Client: The target is a response regulator from Nitrospirales, possibly a single domain of it: MSIRPPQNIYILLVDDDPAVRRSTRLILEHEGYNCREADGGVEALTLLDEGLSVDVIVTDLHMPIINGLNFLKALSYRVHGQGIRIILMSGNLNKDIERQLLEWGAFAILEKPLDYPKFLMALSLALEDPQLNS

The starting minibinder is: EYAYFSENAYRKMAKFLPGSEGEAFMRAVRRIGDKIRVLILNDGSLLVRDEETGEEYVIPLSSVREVVRRLRDVLEEIARRYRQ

Structure prediction before any mutation:
Amino acid sequence: MSIRPPQNIYILLVDDDPAVRRSTRLILEHEGYNCREADGGVEALTLLDEGLSVDVIVTDLHMPIINGLNFLKALSYRVHGQGIRIILMSGNLNKDIERQLLEWGAFAILEKPLDYPKFLMALSLALEDPQLNS
Amino acid sequence: EYAYFSENAYRKMAKFLPGSEGEAFMRAVRRIGDKIRVLILNDGSLLVRDEETGEEYVIPLSSVREVVRRLRDVLEEIARRYRQ
Repeated sequence: MSIRPPQNIYILLVDDDPAVRRSTRLILEHEGYNCREADGGVEALTLLDEGLSVDVIVTDLHMPIINGLNFLKALSYRVHGQGIRIILMSGNLNKDIERQLLEWGAFAILEKPLDYPKFLMALSLALEDPQLNS
Repeated sequence: EYAYFSENAYRKMAKFLPGSEGEAFMRAVRRIGDKIRVLILNDGSLLVRDEETGEEYVIPLSSVREVVRRLRDVLEEIARRYRQ
């Protein structure tokens, strides 16, 4: 069993589409996770620079202003060594871009639309501690 | 309908395996390289596809530990094909 209950786990949700962000947040909160939101890459990076502490970042890749690979690099720089996992969401990727994103520190890439079981499996893999059973 | 995992994701998964099995798992992952894809399907199950042969293996949704154990078995079987 997981030792960290979902109410002690914080997720930064980054998406520029308010409807997608809201529906994703409802899924996360239904499971008991705590969510902080950013409406785009600039706000996400600002929150991290101001010391926001989260366990996982769930972010869309297709946002205005910042190209997805450069955004991932900027995220990875900020979370390096902190154990924070980055889950990417995308509606359409090719294999070469996917490989580059994984090499630059993405934990996983999920194809949109996000179904509840797919999303929860990815979160469980990112968050569960293999050795803290009682 | 697709999810893809980094090497760091596989290293996290390897920690669910007992003893030296985590190291063997990572050797299999590295030996296979880009010859497979591991995907999360919409129902939460994993699909392992061998890109060289087209063979597919489905690992049903269950606890993370059980999913990883089954993934280990599939990857070790596939890696035997690429033994040098």

Consultant: All the structures and outcomes here are computed predictions, and none has been confirmed by experiment.

Client: What happens if the binder takes tyrosine 4 to valine, phenylalanine 5 to serine, leucine 41 to aspartate and valine 64 to methionine?

Consultant: Predicted affinity decreases, and the starting design remains the baseline. There, Tyr4 and Phe5 in the binder's first strand cover target Glu98, Leu102, Ala108 and Leu125, while its Val64 meets target Ser124 and Glu128. The variant has no reliable placement. Losing aromatic surface may matter, but no single edit can be blamed.

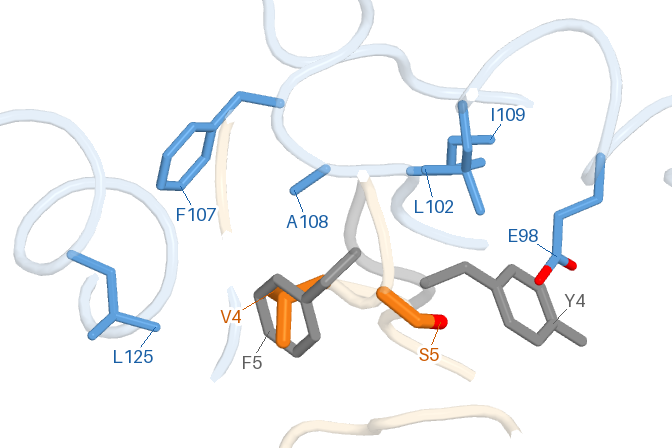
Tyrosine 4 to valine and phenylalanine 5 to serine near target Leu102, Ile109 and Leu125, with old side chains gray, new ones orange and target residues blue. These views use one predicted model apiece and draw its polar contacts as dashes; the text goes by what most predictions agree on, which may be fewer bonds.

Client: What about phenylalanine 16 to tryptophan?

Consultant: The modelled interface improves, making this the baseline. Phe16, in the binder's first helix, rests against Glu128 and Pro130 in a target loop. Tryptophan keeps those contacts and adds target Asp129, so its broader ring probably covers the loop more fully.

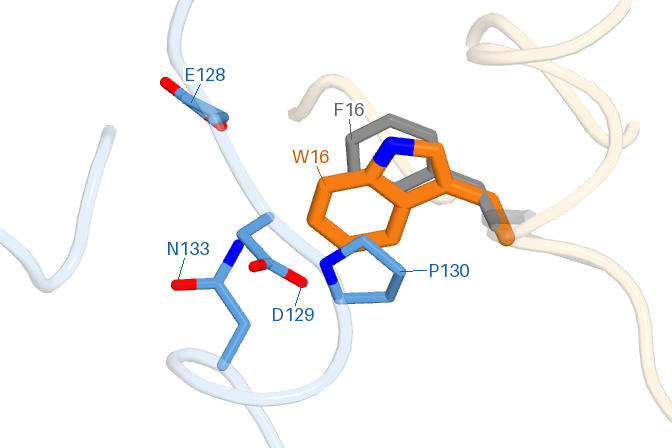
Phenylalanine 16 to tryptophan beside target Glu128, Asp129 and Pro130.

Client: How does isoleucine 40 to histidine fare?

Consultant: It is predicted to diminish binding sharply, so the baseline stands. Ile40, in the binder's second strand, nestles against Lys118, Met121 and Ala122 on a target helix. With histidine, no dependable arrangement emerges. A polar ring probably suits this largely greasy patch poorly.

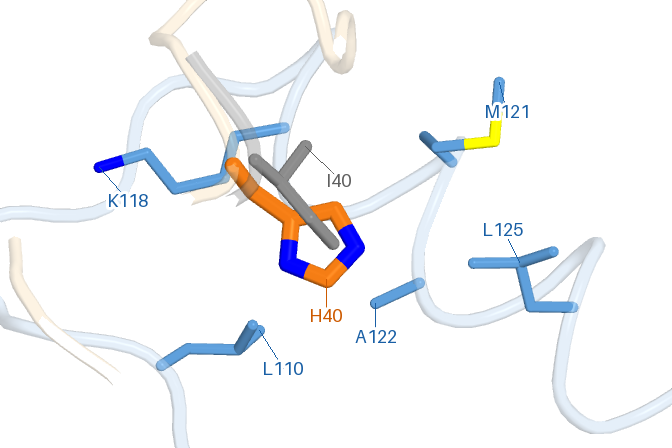
Isoleucine 40 to histidine, overlaid on the earlier design's pose, near target Lys118, Met121 and Ala122.

Client: And leucine 61 to phenylalanine?

Consultant: That is predicted to be harmless but no help, and leucine stays. From a binder loop, Leu61 only grazes target Met121. The ring makes fuller contact, as aromatics often do with methionine, yet that evidently counts for little.

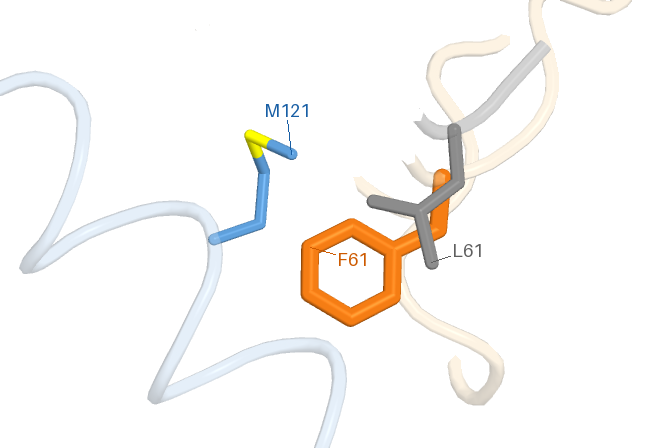
Leucine 61 to phenylalanine beside target Met121.

Client: Suppose we combine glutamate 1 to methionine, tyrosine 4 to valine, lysine 12 to histidine and leucine 61 to lysine.

Consultant: Predicted affinity increases greatly, and all four enter the baseline. Binder Glu1 has no stable partner, whereas Met1 lies against target Leu110, Glu111, Lys118 and Phe119. Binder Val4 preserves the backbone pairing with target Ile109, and Lys61 reaches target Met121.

In the binder's first helix, Lys12 sits near the like charge of target Arg85. His12 avoids that, still touches target Phe107, and hydrogen-bonds to the target backbone from Ala126 to Glu128. Added hydrophobic contact and reduced repulsion are both plausible causes, but the credit belongs to the group.

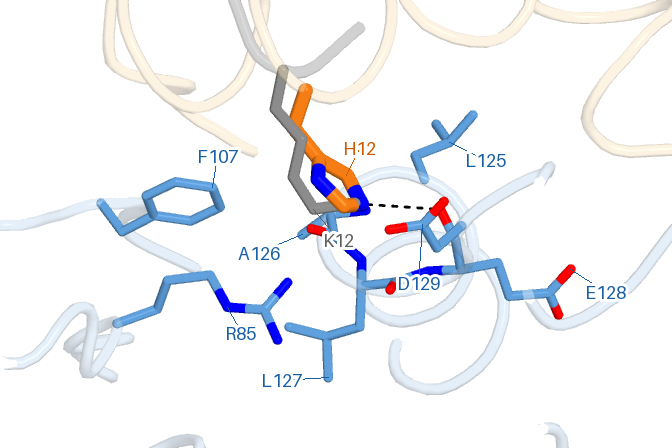
Lysine 12 to histidine among target Arg85, Phe107, Leu127 and Glu128.

Client: What does alanine 9 to asparagine do?

Consultant: This design is far less likely to bind, by the model, and is set aside. Ala9, in the binder's first helix, sits against the ring of target Phe107. With asparagine the binder finds no convincing position, suggesting that the spot is too tight or too nonpolar for an amide.

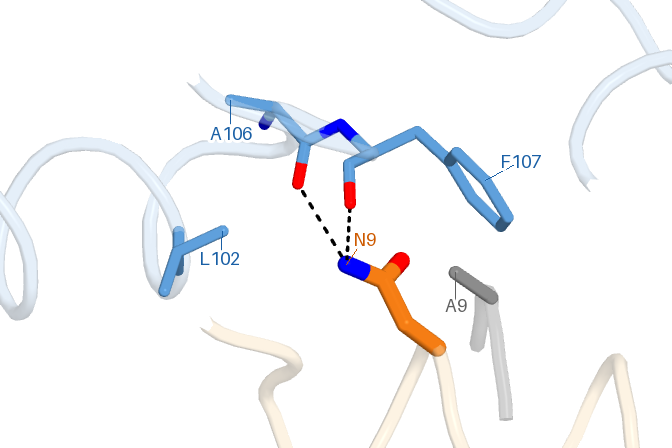
Alanine 9 to asparagine near target Leu102, Ala106 and Phe107.

Client: How about lysine 15 to arginine?

Consultant: Predicted affinity holds level, so lysine stays. From the binder's first helix, either residue forms a salt bridge with target Asp129 and leans on target Pro130. Both offer a long chain with a positive tip, which seems to make them interchangeable.

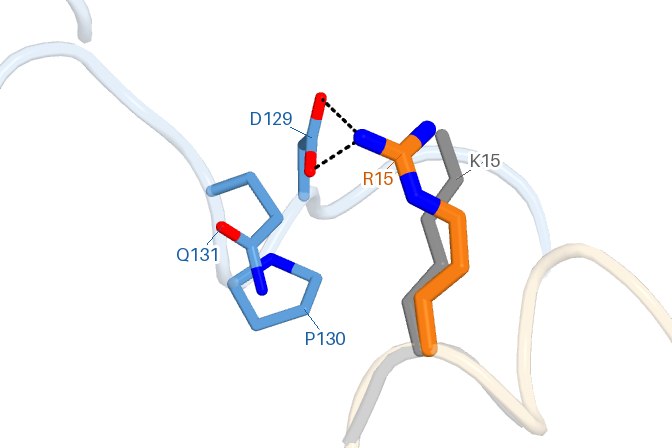
Lysine 15 to arginine beside target Asp129, Pro130 and Gln131.

Client: And tryptophan 16 to glutamate?

Consultant: The modelled interface deteriorates, and the baseline keeps tryptophan. Glutamate holds on to target Pro130 but loses Glu128 and Asp129, and binder Lys15 loses its salt bridge too. The likely trouble is that a broad ring gives way to a negative charge beside an already acidic loop.

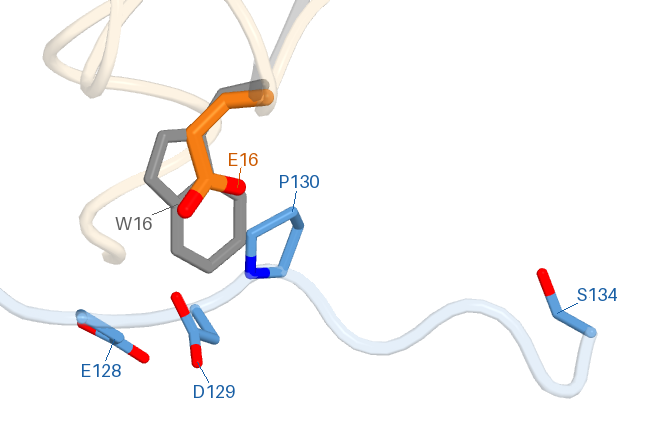
Tryptophan 16 to glutamate beside target Glu128, Asp129 and Pro130.

Client: What if lysine 15 to leucine, tryptophan 16 to glutamate, arginine 37 to tryptophan and glutamate 51 to arginine come together?

Consultant: The set is predicted to be very harmful and is dropped. Binder Leu15 and Trp37 cannot make the old salt bridges to target Asp129 and Glu98. Binder Glu16 again touches only target Pro130, and Arg51 brings positive charge up to target Lys95. Glu16 is unfavorable alone, and the poorer charge matching elsewhere probably compounds it.

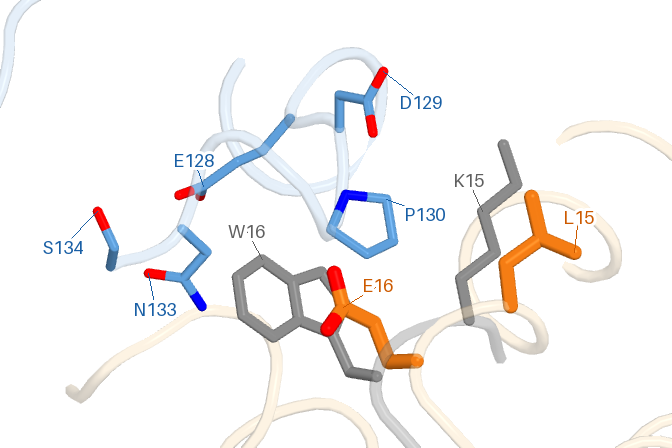
Tryptophan 16 to glutamate and lysine 15 to leucine near target Glu128, Asp129 and Pro130.

Client: Where does tyrosine 2 to arginine lead?

Consultant: It is predicted to boost binding and joins the baseline. Like tyrosine, Arg2 in the binder's first strand pairs its backbone with target Glu111, but it also forms a salt bridge to target Glu98. Binder Arg37 gives up that partner and no longer lies close to target Lys95. The gain may come from satisfying Glu98 with less repulsion.

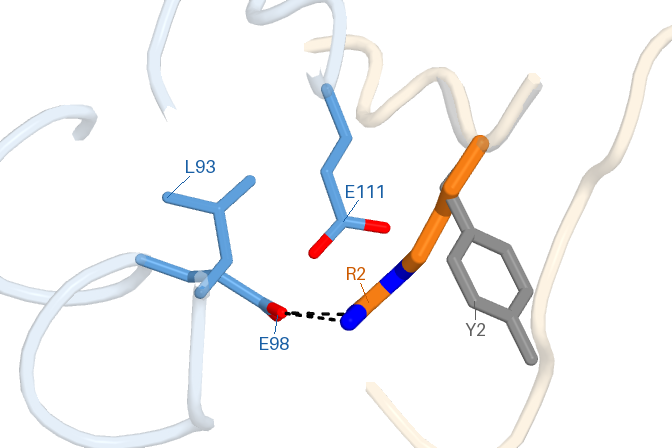
Tyrosine 2 to arginine near target Leu93, Glu98 and Glu111.

Client: What about going back, tryptophan 16 to phenylalanine?

Consultant: Predicted affinity is essentially unchanged, and tryptophan remains. Phenylalanine gives up a hydrogen bond to the backbone of target Glu128, but now spans Glu128, Asp129 and Pro130 as well. Tryptophan's earlier advantage apparently depends on the surrounding sequence.

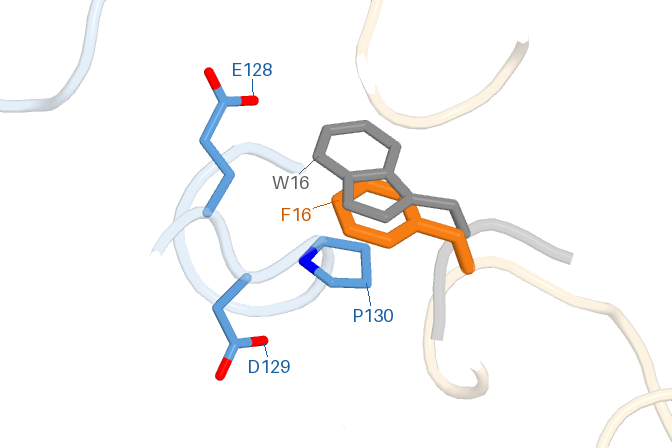
Tryptophan 16 to phenylalanine against target Glu128, Asp129 and Pro130.

Client: Consider alanine 3 to glutamine, valine 4 to methionine, serine 6 to alanine and leucine 46 to glycine.

Consultant: Predicted affinity decreases steeply, so none is kept. The complex is too uncertain to read new contacts from. In the baseline, binder Ala3 and Val4 run alongside target Ile109, binder Ser6 hydrogen-bonds to the backbone of target Phe107, and binder Leu46 covers target Met121 and Leu125. Alanine lacks serine's hydroxyl, and glycine removes packing and may loosen the binder's third strand, but their effects can't be separated from the rest.

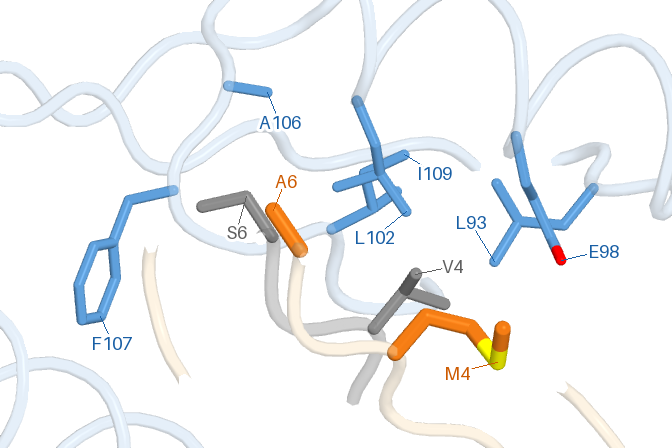
Valine 4 to methionine and serine 6 to alanine near target Glu98, Phe107 and Ile109.

Client: How do methionine 1 to arginine, valine 4 to lysine, lysine 15 to serine and tryptophan 16 to phenylalanine do together?

Consultant: The modelled interface deteriorates badly, and the baseline stands. Binder Arg1 abandons methionine's site at target Leu110, Lys118 and Phe119. Binder Lys4 gains a salt bridge to target Glu98, but Arg2 loses its own. Binder Ser15 cannot bridge to target Asp129, and Phe16 retains only target Glu128. Phe16 is tolerated alone, which points to the other edits or the combination.

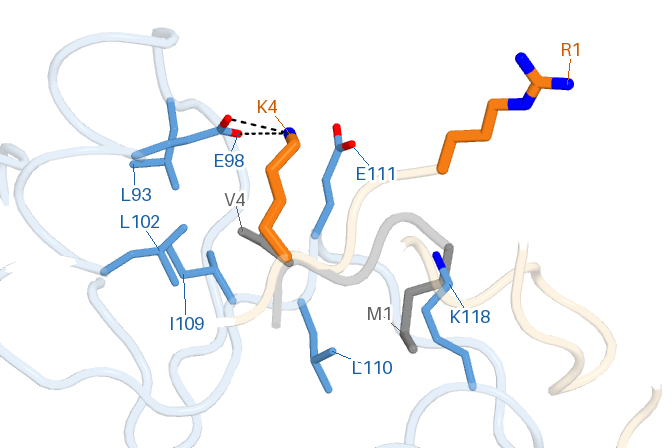
Valine 4 to lysine and methionine 1 to arginine near target Glu98, Leu110 and Lys118.

Client: And valine 4 to alanine, lysine 15 to arginine, leucine 46 to isoleucine and arginine 65 to lysine?

Consultant: By the model, that design is much less likely to bind, so it goes no further. Binder Ala4 keeps the backbone pairing but stops packing against target Glu98 and Ile109. Binder Ile46 loses target Met121 and only brushes Leu125, while Lys65 loses a faint contact with target Pro130. Arg15 is neutral alone, so thinner packing at binder positions 4 and 46 is a reasonable, unproven explanation.

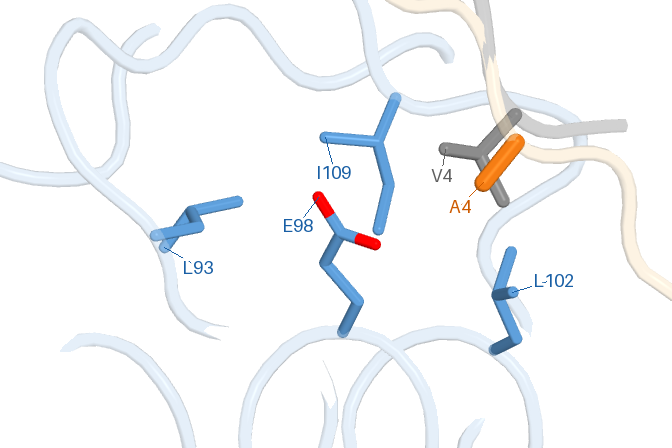
Valine 4 to alanine near target Glu98, Leu102 and Ile109.

Client: What comes of valine 67 to isoleucine?

Consultant: The modelled interface is about the same, and valine stays. Both residues reach from the binder's third helix to target Met121 and Leu125. There seems to be room for the extra carbon, but no reward for it.

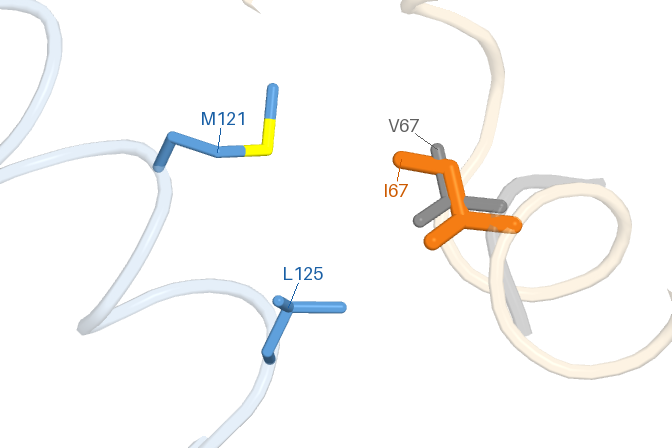
Valine 67 to isoleucine against target Met121 and Leu125.

Client: Does leucine 41 to glutamate matter?

Consultant: It is predicted to be harmless, without earning a place in the baseline. In the binder's second strand, either side chain merely skims target Lys118. No salt bridge forms despite the opposite charges.

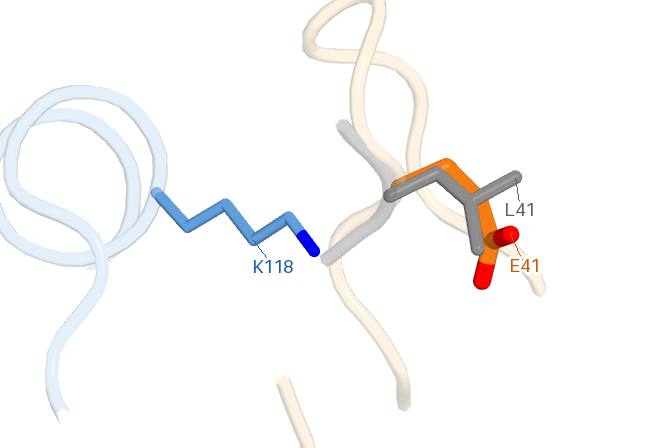
Leucine 41 to glutamate near target Lys118.

Client: What about histidine 12 to isoleucine?

Consultant: That is predicted to diminish binding, so histidine is retained. Isoleucine still touches target Asp129, but loses Phe107, Leu127 and the hydrogen bonds to the backbone of Leu127 and Glu128. Lysine and histidine can both donate hydrogen bonds to this loop, which an all-hydrocarbon side chain cannot, and that probably contributes.

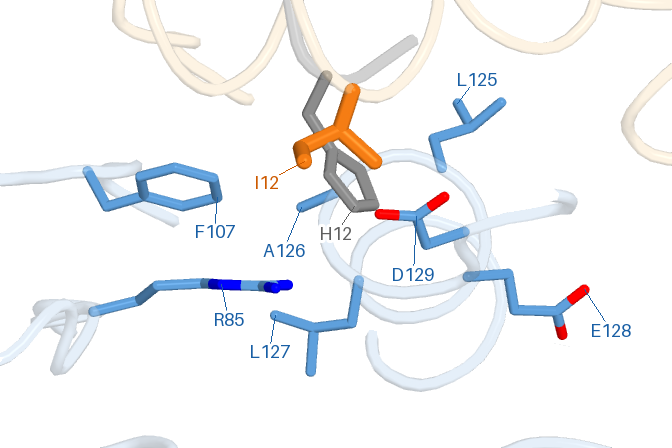
Histidine 12 to isoleucine among target Phe107, Leu127, Glu128 and Asp129.

Client: And leucine 46 to phenylalanine?

Consultant: Predicted affinity hardly moves, and leucine stays. The ring covers target Met121 and Leu125 just as leucine does, while binder Val67 loses contact with both. The extra bulk seems only to redistribute the packing.

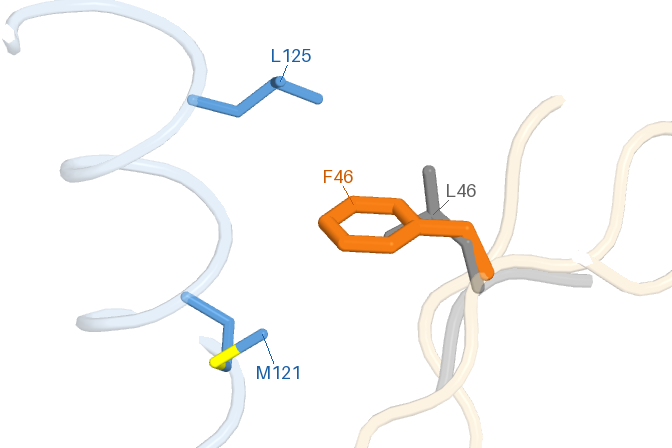
Leucine 46 to phenylalanine against target Met121 and Leu125.

Client: How does leucine 41 to asparagine turn out?

Consultant: The design is about as likely to bind, by the model, and the baseline is unchanged. Asparagine makes the same glancing contact with target Lys118. With greasy, acidic and neutral polar residues all comparable, this binder position looks peripheral.

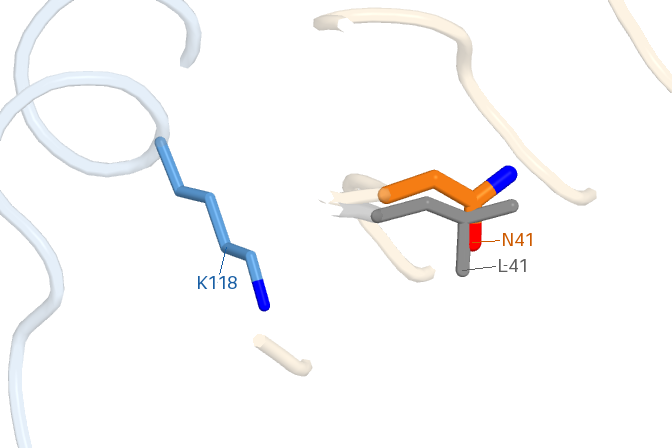
Leucine 41 to asparagine near target Lys118.

Client: Which design is best overall?

Consultant: The one carrying Met1, Arg2, Val4, His12, Trp16 and Lys61. Its modelled interface is confident, and its predicted affinity is far above that of the starting design.

Its sequence is: MRAVFSENAYRHMAKWLPGSEGEAFMRAVRRIGDKIRVLILNDGSLLVRDEETGEEYVIPKSSVREVVRRLRDVLEEIARRYRQ

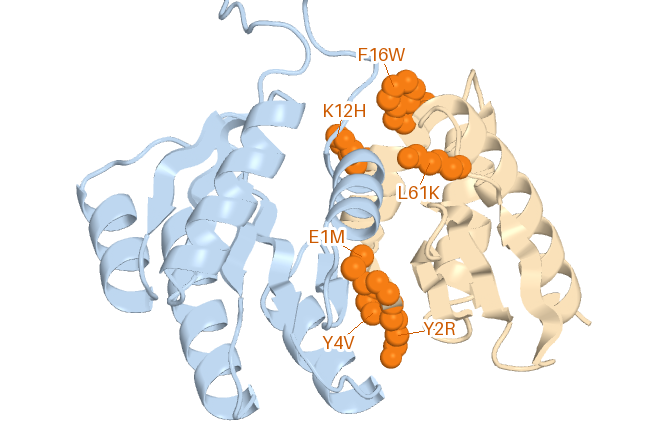
The whole final complex, with the target pale blue, the binder pale orange and side chains that differ from the start as orange spheres.

Client: So what does this target want from a binder?

Consultant: The predictions favor a binder strand that pairs with the target backbone from Phe107 to Glu111. Along it, they favor methionine at position 1 and valine at 4, though neither is assessed alone, and arginine at 2 to meet target Glu98. The target's helical patch around Met121, Ala122 and Leu125 appears to want hydrophobic cover, supplied by binder Phe5, Met13, Ile40, Leu46 and Val67.

In the binder's first helix, the preference is for small alanine at 9 against target Phe107, a hydrogen-bond donor such as histidine at 12, lysine or arginine at 15 for target Asp129, and an aromatic ring at 16 over target Pro130. Binder positions 41 and 61 look more forgiving.

The predictions argue against polar replacements for binder Ala9 and Ile40, a purely greasy residue at 12, and negative charge at 16. Less certainly, since the evidence comes from combined edits, they discourage trimming the packing at 4 and 46 or giving up salt bridges to the target's acidic residues.